Designing a nanobody against S-adenosylmethionine decarboxylase

The target was S-adenosylmethionine decarboxylase from Candidatus Aenigmatarchaeota archaeon.

Target sequence: MRNISREYEKEATIVLYECAKFPKDFKEMIEILNNIAELANVRIVSYCEHQHSNGAKSLAAIVEESNINLSEWLEYNTFIVRISSCNPNSNFEKVKSYLEKRLECKESKIDERKVQLYLNK

Starting nanobody, numbered sequentially along the chain: DVQLVESGGGLVQAGGSLGLSCAASGTILNRSLMGWYRQAPGKQREMVATSINSNLRRYADSAKGRFTISRDNAKNTVYLQMNSLKPEDTAVYYCNYWRFSIDDPGEDYWGQGTQVTVSS

In silico complex, binder last:
């Protein structure tokens, strides 16, 4: 049996369906990223951005505790956020509530999981 | 309300340097974006450099390696050091503050601009 660490990683995938208000440019994508980081109680270290050939924007961030990813699916009016953090104080429900309001979606779903770490000794 | 005042523009020979500064009055949120944009005659305004929380900086490809943005939060001031200037850098340079919060979507504040002219 592996020895359980007190540390673990929390992951969440948040999918926002039927969004009426997508970010207009990467300035607004960065706004959303920073608000997510504040609500999840994580600190952004670096990020990169990419605009796909269909105009959809992607933004990936490294945070002190792990990472955050934002993806637009414009043809489906869908926005997807993936968050991982080893900060036990991260609150992904507040992130979901913020995104629902900011993107004006009709429905959203959140899937959370715990990634258990194990001691080597 | 936020007001932005740029300074440091002027005429410089190609290969020279200029330092721009932008003083902000009013309440500035530490995690909001500040940066520099420029607009040459007949062209759209374009990003030159931006900074979040003093440590995260982004540069346009045309600025990388030559320009440096820095931020002094104690003075509510953002700077743009421009080295190895080229005639193509000739433009009006604008300070920008993108103010946002969890409850309030972002809002632009712009300075009046400062002219930078690079002679060949």
């Amino acid at each position: 049996m592996r020895n359980i660490s007190r540390e673990y990683e929390k992951e969440a995938t948040i999918v926002l369906y039927e969004c009426a208000k997508f970010p207009k440019d990467f300035k607004e994508m960065i706004e959303i990223l920073n608000n997510i980081a504040e609500l999840a109680n994580v600190r952004i270290v670096s990020y990169c951005e990419h605009q796909h050939s269909n105009g959809a924007k992607s933004l990936a961030a490294i945070v002190e505790e792990s990472n955050i990813n934002l993806s637009e699916w414009l043809e489906y009016n869908t926005f997807i956020v993936r968050i991982s953090s080893c900060n036990p104080n991260s609150n992904f429900e507040k992130v979901k509530s913020y995104l629902e309001k900011r993107l004006e979606c009709k429905e959203s779903k959140i899937d959370e999981r715990k990634v258990q770490l194990y001691l080597n000794k | 309300d936020v007001q932005l005042v740029e300074s440091g523009g002027g005429l410089v020979q190609a290969g020279g340097s200029l330092g721009l500064s932008c003083a902000a009055s009013g309440t500035i949120l530490n995690r909001s974006l500040m940066g520099w944009y420029r607009q040459a005659p007949g062209k759209q305004r374009e990003m030159v450099a931006t900074s979040i929380n003093s440590n995260l900086r982004r540069y346009a490809d045309s600025a990388k390696g030559r320009f440096t943005i820095s931020r002094d939060n104690a003075k509510n001031t953002v700077y743009l050091q421009m080295n190895s200037l080229k005639p193509e850098d000739t433009a009006v340079y604008y300070c920008n503050y993108w103010r946002f919060s969890i409850d309030d979507p972002g809002e632009d504040y712009w300075g009046q601009g400062t002219q930078v002219t690079v002679s060949s």

All the structures and binding effects described here were computed, and none was measured.

1. The first design made two changes to the starting nanobody, our baseline: R31K in CDR1 and I102Q in CDR3. It was expected to be a far weaker binder. The binder's R31 had formed a salt bridge with target E38 and a hydrogen bond to N35, while I102 had rested against target N35, E38, L39 and Y98. The variant could not be placed reliably, so there were no new contacts to read. Lysine kept the charge but had less reach, and glutamine brought a polar amide to a partly oily patch. Either could have been costly.

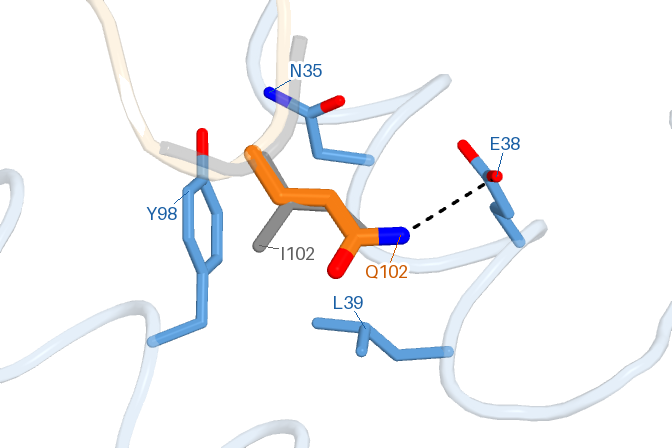
The I102Q change, with the old side chain in gray, the new one in orange, and target N35, E38, L39 and Y98 in blue. Here and below, any dashes link polar atoms that lie close in one sampled model; the description keeps to bonds found in a majority of the models.

2. Next came L33R in CDR1 with I52F in CDR2, and the prediction was again a much weaker binder. In the baseline, L33 had grazed target K27 and I30, and I52 had leaned on target N34 and Y47. No trustworthy complex emerged. An arginine near K27 might have been repelled by the like charge, though the larger ring at 52 could also have contributed.

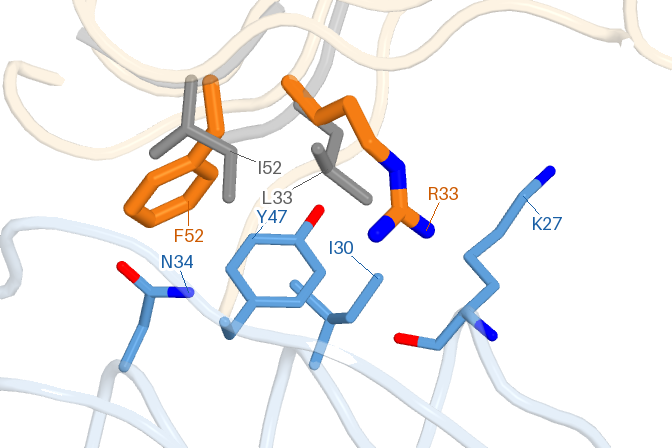
I52F and L33R laid onto the baseline's pose, beside target K27, I30, N34 and Y47.

3. Pairing L33Y with D108R in CDR3 gave a design expected to be a far weaker binder than the baseline. Both positions had faced target K27, L33 through a light touch and D108 through a salt bridge. With the variant's placement uncertain, we could only infer the cause: reversing the charge at 108 would have turned attraction into repulsion, and tyrosine may have been too bulky at 33.

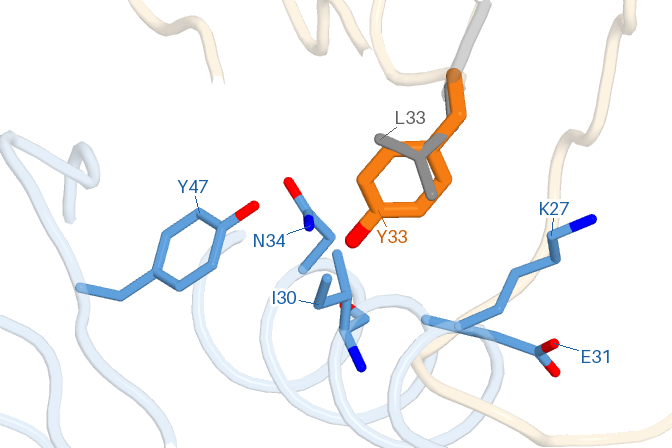
L33Y superimposed on the baseline's pose, with target K27, I30, E31, N34 and Y47.

4. This design combined R58S in CDR2 with I102P, and it was expected to be a weaker binder. R58 had lain against target Y47 and formed a salt bridge with E49, whereas the short serine only just reached Y47. Proline at 102 still met target N35, E38 and L39, but no longer the target's Y98. Elsewhere, binder W98 lost touch with target E28. Both changes thinned the interface, so both may have contributed.

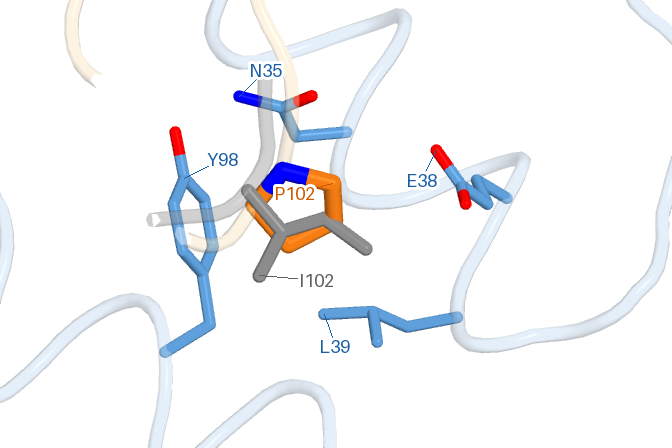
I102P among target N35, E38, L39 and Y98.

5. With R58Q and the CDR3 change N96L, predicted binding stayed about the same. Glutamine replaced the salt bridge with hydrogen bonds to target Y47 and E49 while remaining against Y47. At 96, a hydrogen bond to target K27 gave way to nonpolar contact with that lysine. Among other shifts, binder N53 gained a hydrogen bond to target N34. These trades apparently balanced, and the starting nanobody remained the baseline.

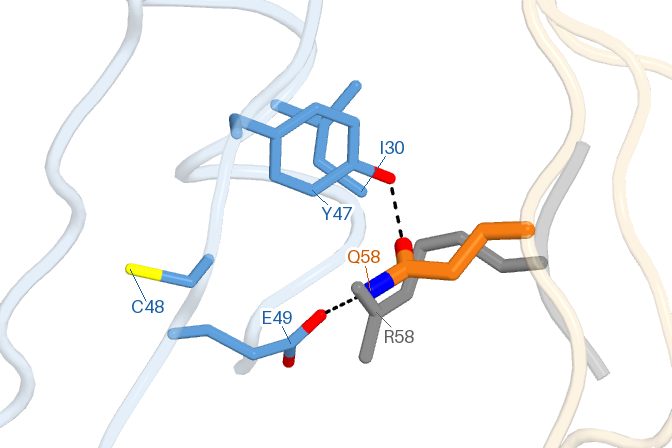
R58Q beside target I30, Y47, C48 and E49.

6. Two CDR1 changes, R31L and L33R, came next, and the result was expected to be a much weaker binder. No dependable pose was found. Leucine could supply neither R31's salt bridge to target E38 nor its hydrogen bond to N35, and R33 again put a positive charge where leucine had skirted target K27. In effect, an arginine had moved from an acidic neighbor to a basic one, a plausible reason for the loss.

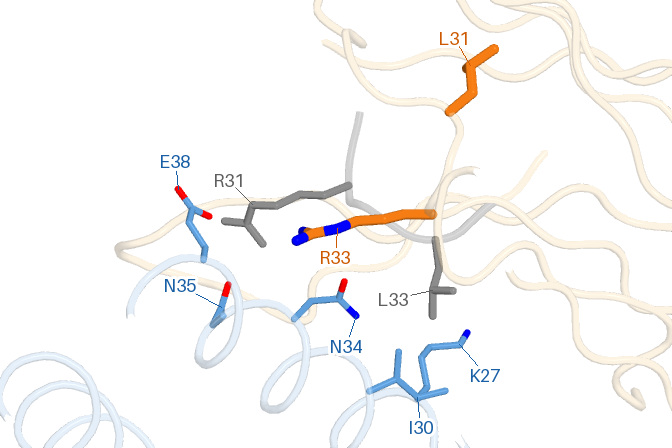
R31L and L33R laid onto the baseline's pose, near target K27, I30, N34, N35 and E38.

7. In CDR3, W98Y and G106A together produced what was expected to be a stronger binder. Tyrosine kept the tryptophan's contact with target K27 and its hydrogen bond to E31, but gave up E28. G106 had made a backbone hydrogen bond to target E31, which alanine merely brushed. Binder R58 gained a hydrogen bond to the backbone of target Y47, while F100 lost contact with target N35. These contacts did not readily explain the gain; perhaps the smaller ring fitted more easily, or alanine stiffened the loop. This design became the baseline.

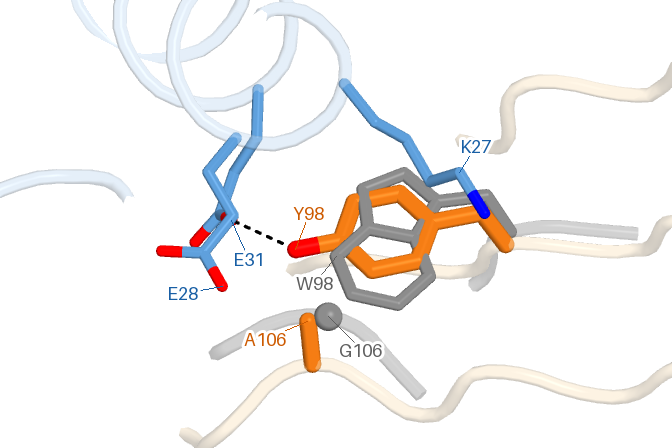
W98Y and G106A with target K27, E28 and E31.

8. Adding N30S in CDR1 and R58N left the design expected to bind about as strongly as the new baseline. Binder position 30 made no lasting contact before or after. At 58, asparagine stayed against target Y47 and exchanged arginine's hydrogen bond to that residue's backbone for one to E49. As with glutamine earlier, a neutral amide seemed able to stand in for the charge. The baseline was kept.

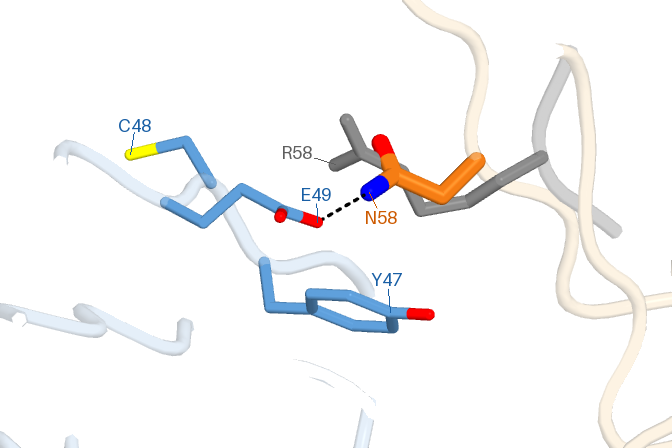
R58N next to target Y47, C48 and E49.

9. A design carrying I52T and A106L was expected to be a weaker binder. In this baseline, I52 sat against target I30 and Y47, while threonine made only glancing contact with I30 and N34. Leucine at 106, despite its size, just skimmed target E28 and E31. Among the surrounding shifts, binder R58 lost its hydrogen bond to the Y47 backbone. Losing hydrophobic surface at 52 was a reasonable explanation, although A106L could not be excluded.

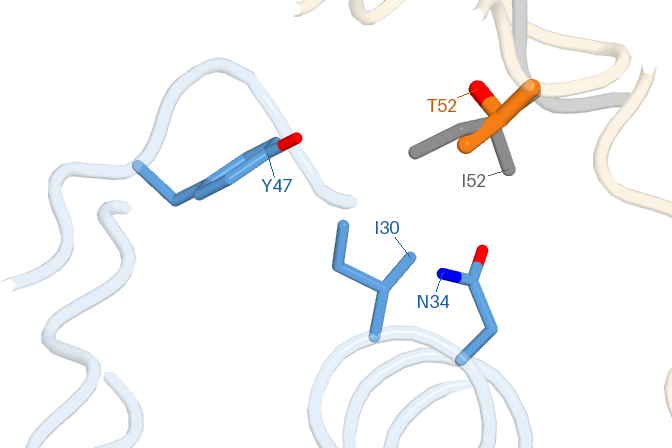
I52T facing target I30, N34 and Y47.

10. Then I52L was combined with R58N, and the expectation was a stronger binder. Leucine kept the contact with target I30 but let go of Y47, while asparagine stayed against Y47 without arginine's hydrogen bond to its backbone. Binder L56 gained contact with target V45, and binder Y98 with target E28, though R31 lost its hydrogen bond to target N35. Since R58N had made little difference alongside N30S, leucine's shape may have let the loops settle better, but it was never tested alone. Both changes entered the baseline.

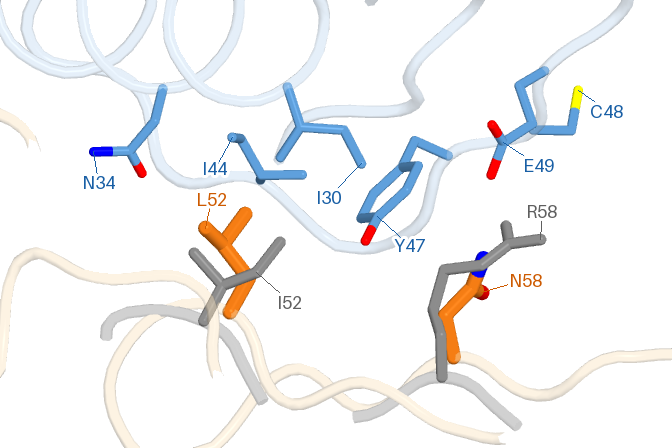
I52L and R58N with target I30, N34, I44, Y47, C48 and E49.

11. M34L in CDR1 and L56V in CDR2 yielded a binder of about the same expected strength. Neither methionine nor leucine at 34 engaged the target steadily. Valine at 56 covered target I44, V45 and Y47 just as leucine had, suggesting that this hydrophobic stretch could accept a shorter branched side chain. Binder N58 also gained a hydrogen bond to the Y47 backbone, but the changes were not carried forward.

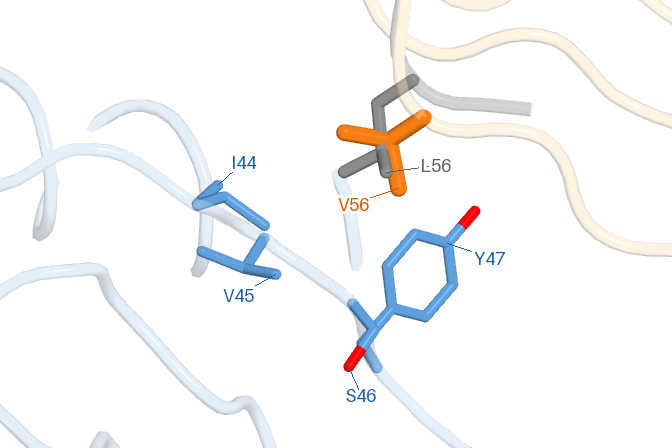
L56V against target I44, V45, S46 and Y47.

12. When L56V was paired with L29S in CDR1, the design was expected to be neither a stronger nor a weaker binder. Position 29 had no stable contact in either form, and valine again preserved leucine's partners. Binder L52 picked up target I44 as binder Y98 lost target E28, apparently an even exchange.

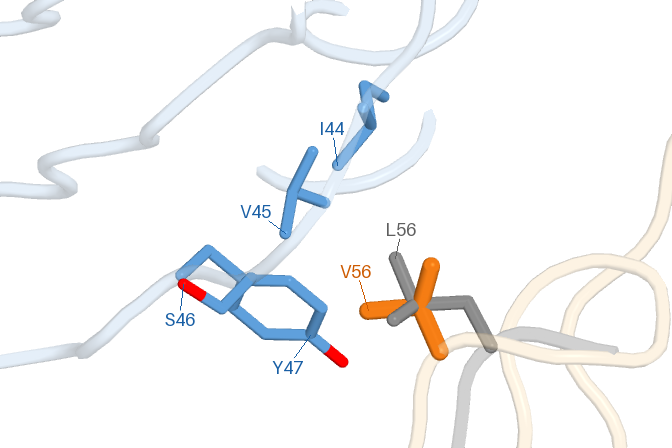
Target I44, V45, S46 and Y47 around the L56V change.

13. The following design joined L56V to R99A in CDR3, with essentially no change in predicted binding. Valine held the same target patch, and binder Y98 again slipped off E28. Although R99 lay between two interface residues, it had no steady contact of its own, nor did alanine, which may be why removing so large a side chain mattered little.

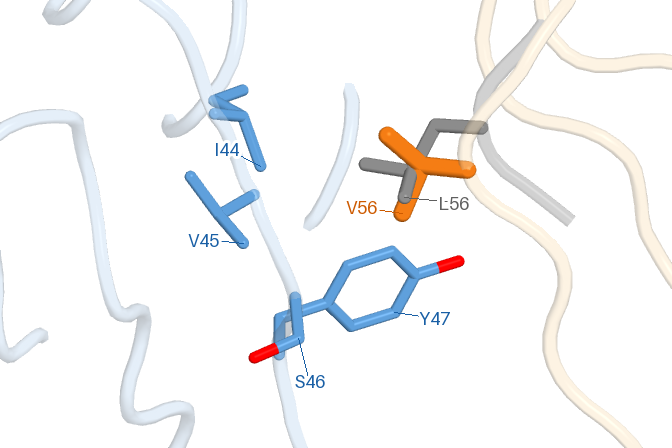
L56V shown with target I44, V45, S46 and Y47.

14. For the neighboring CDR2 changes N55D and L56V, the expected result was a binder comparable to the baseline. N55 had lacked a regular partner, but aspartate formed a salt bridge with target R43, and valine retained the contacts at 56. Binder T50 also gained a hydrogen bond to target Y47. Against that, binder Y98 lost target E28 and I102 lost target E38. Those losses, or the cost of stripping water from the charges, may have offset the new bridge.

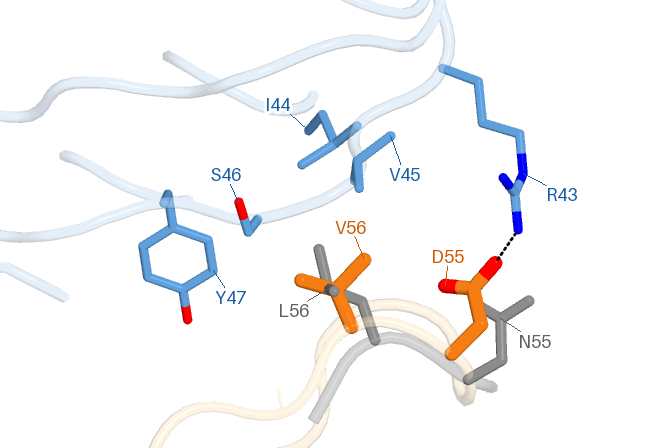
N55D and L56V alongside target R43, I44, V45, S46 and Y47.

15. L56V with E107K in CDR3 was expected to be about as strong a binder as the baseline. Valine again met target I44, V45 and Y47, and neither residue at 107 held on to the target. Binder L52 and N58 gained contacts, while I102 lost target E38. Reversing a charge seemed tolerable where it had no partner across the interface. The baseline was still design 10.

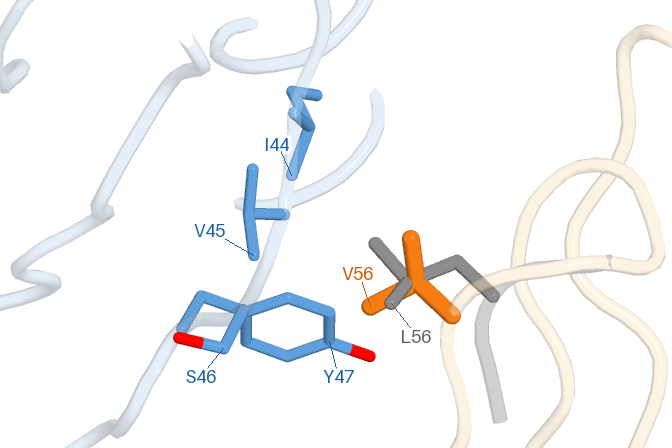
A close view of L56V and target I44, V45, S46 and Y47.

16. Introducing L52F and D108S led to a predicted weaker binder. Phenylalanine reached beyond leucine's contact with target I30 to N34, I44 and Y47. Serine, however, gave up the salt bridge and scarcely reached target K27. Hydrogen bonds from binder N96 to K27 and from N53 to target N34 also disappeared, although N58 gained one to target E49. The looser hold on K27 may have outweighed the extra packing, or the ring may itself have disturbed CDR2.

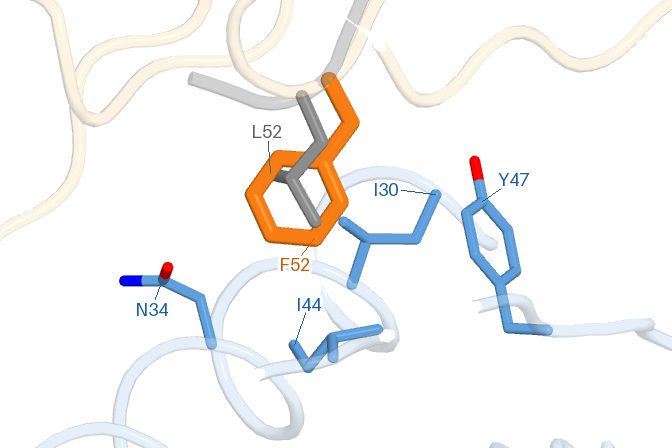
L52F amid target I30, N34, I44 and Y47.

17. N58W together with I102E was expected to make a far weaker binder. N58 had rested on target Y47, and I102 on target N35, E38, L39 and Y98, but the variant found no convincing position. Glutamate at 102 would have pushed a negative charge toward E38 and its hydrophobic neighbors, a likely penalty. Tryptophan's bulk at 58 could have added to it.

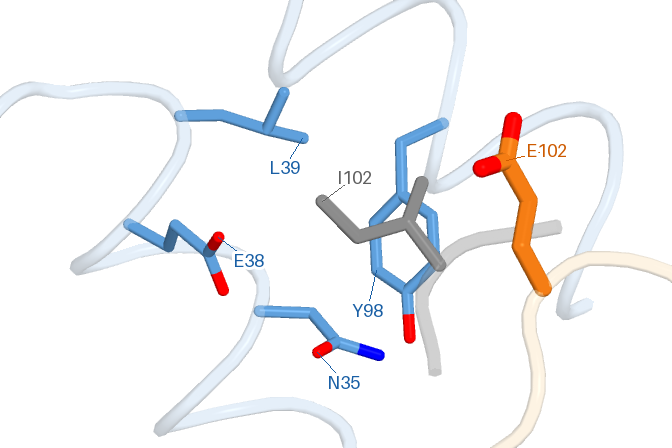
I102E overlaid on the baseline's pose, with target N35, E38, L39 and Y98.

18. With T50I in CDR2 and I102T, the design was expected to be a much weaker binder. Position 50 traded a faint contact with target Y47 for one with I30. Threonine at 102 kept target N35 and L39 but lost target E38 and Y98. Binder N53 also lost its hydrogen bond to target N34, while N58 gained one to Y47. Every design that replaced I102 had fared worse, pointing to a need for its hydrophobic bulk, although each carried a second change.

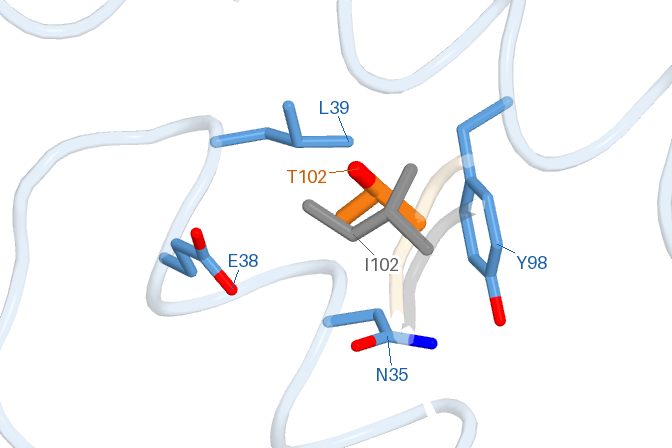
I102T beside target N35, E38, L39 and Y98.

The best overall was design 10, which carried I52L, R58N, W98Y and G106A. It had a confidently predicted interface and was expected to be a far stronger binder than the starting nanobody.

Final sequence: DVQLVESGGGLVQAGGSLGLSCAASGTILNRSLMGWYRQAPGKQREMVATSLNSNLRNYADSAKGRFTISRDNAKNTVYLQMNSLKPEDTAVYYCNYYRFSIDDPAEDYWGQGTQVTVSS

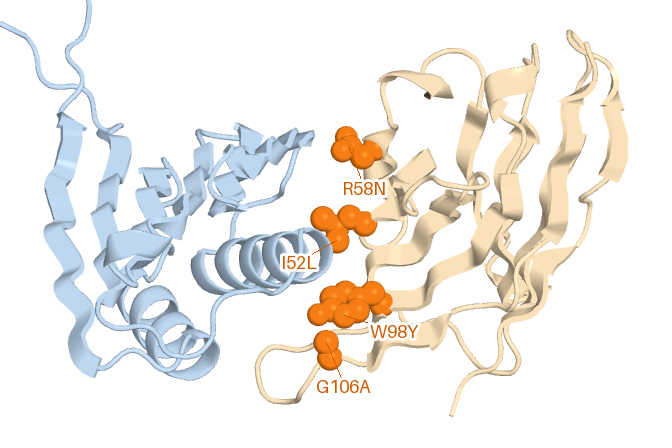
The whole final complex, with the target in pale blue, the binder in pale orange, and the side chains that differ from the start as orange spheres.

So what did this target want? Because changes always came in pairs, the lessons for single positions are inferences. Along the target's helix, the predictions favored matched charges: an acidic D108 for target K27, and R31 for target E38. They also favored the binder's Y98, an aromatic able to lie against target K27 and E28 while hydrogen bonding to E31, and a branched, hydrophobic I102 against target N35, E38, L39 and Y98. Binder L33, N53, N96, F100 and S101 completed the hold on that helix.

In CDR2, the predictions favored leucine at 52 against target I30, either leucine or valine at 56 over target I44, V45 and Y47, and a polar side chain at 58 able to rest on Y47, where asparagine, glutamine and arginine all served. Changes at binder positions without steady contacts made little predicted difference. The things to avoid were arginine or tyrosine at 33, threonine or phenylalanine at 52, loss of R31 or the acid at 108, and a polar, charged or proline residue in place of I102.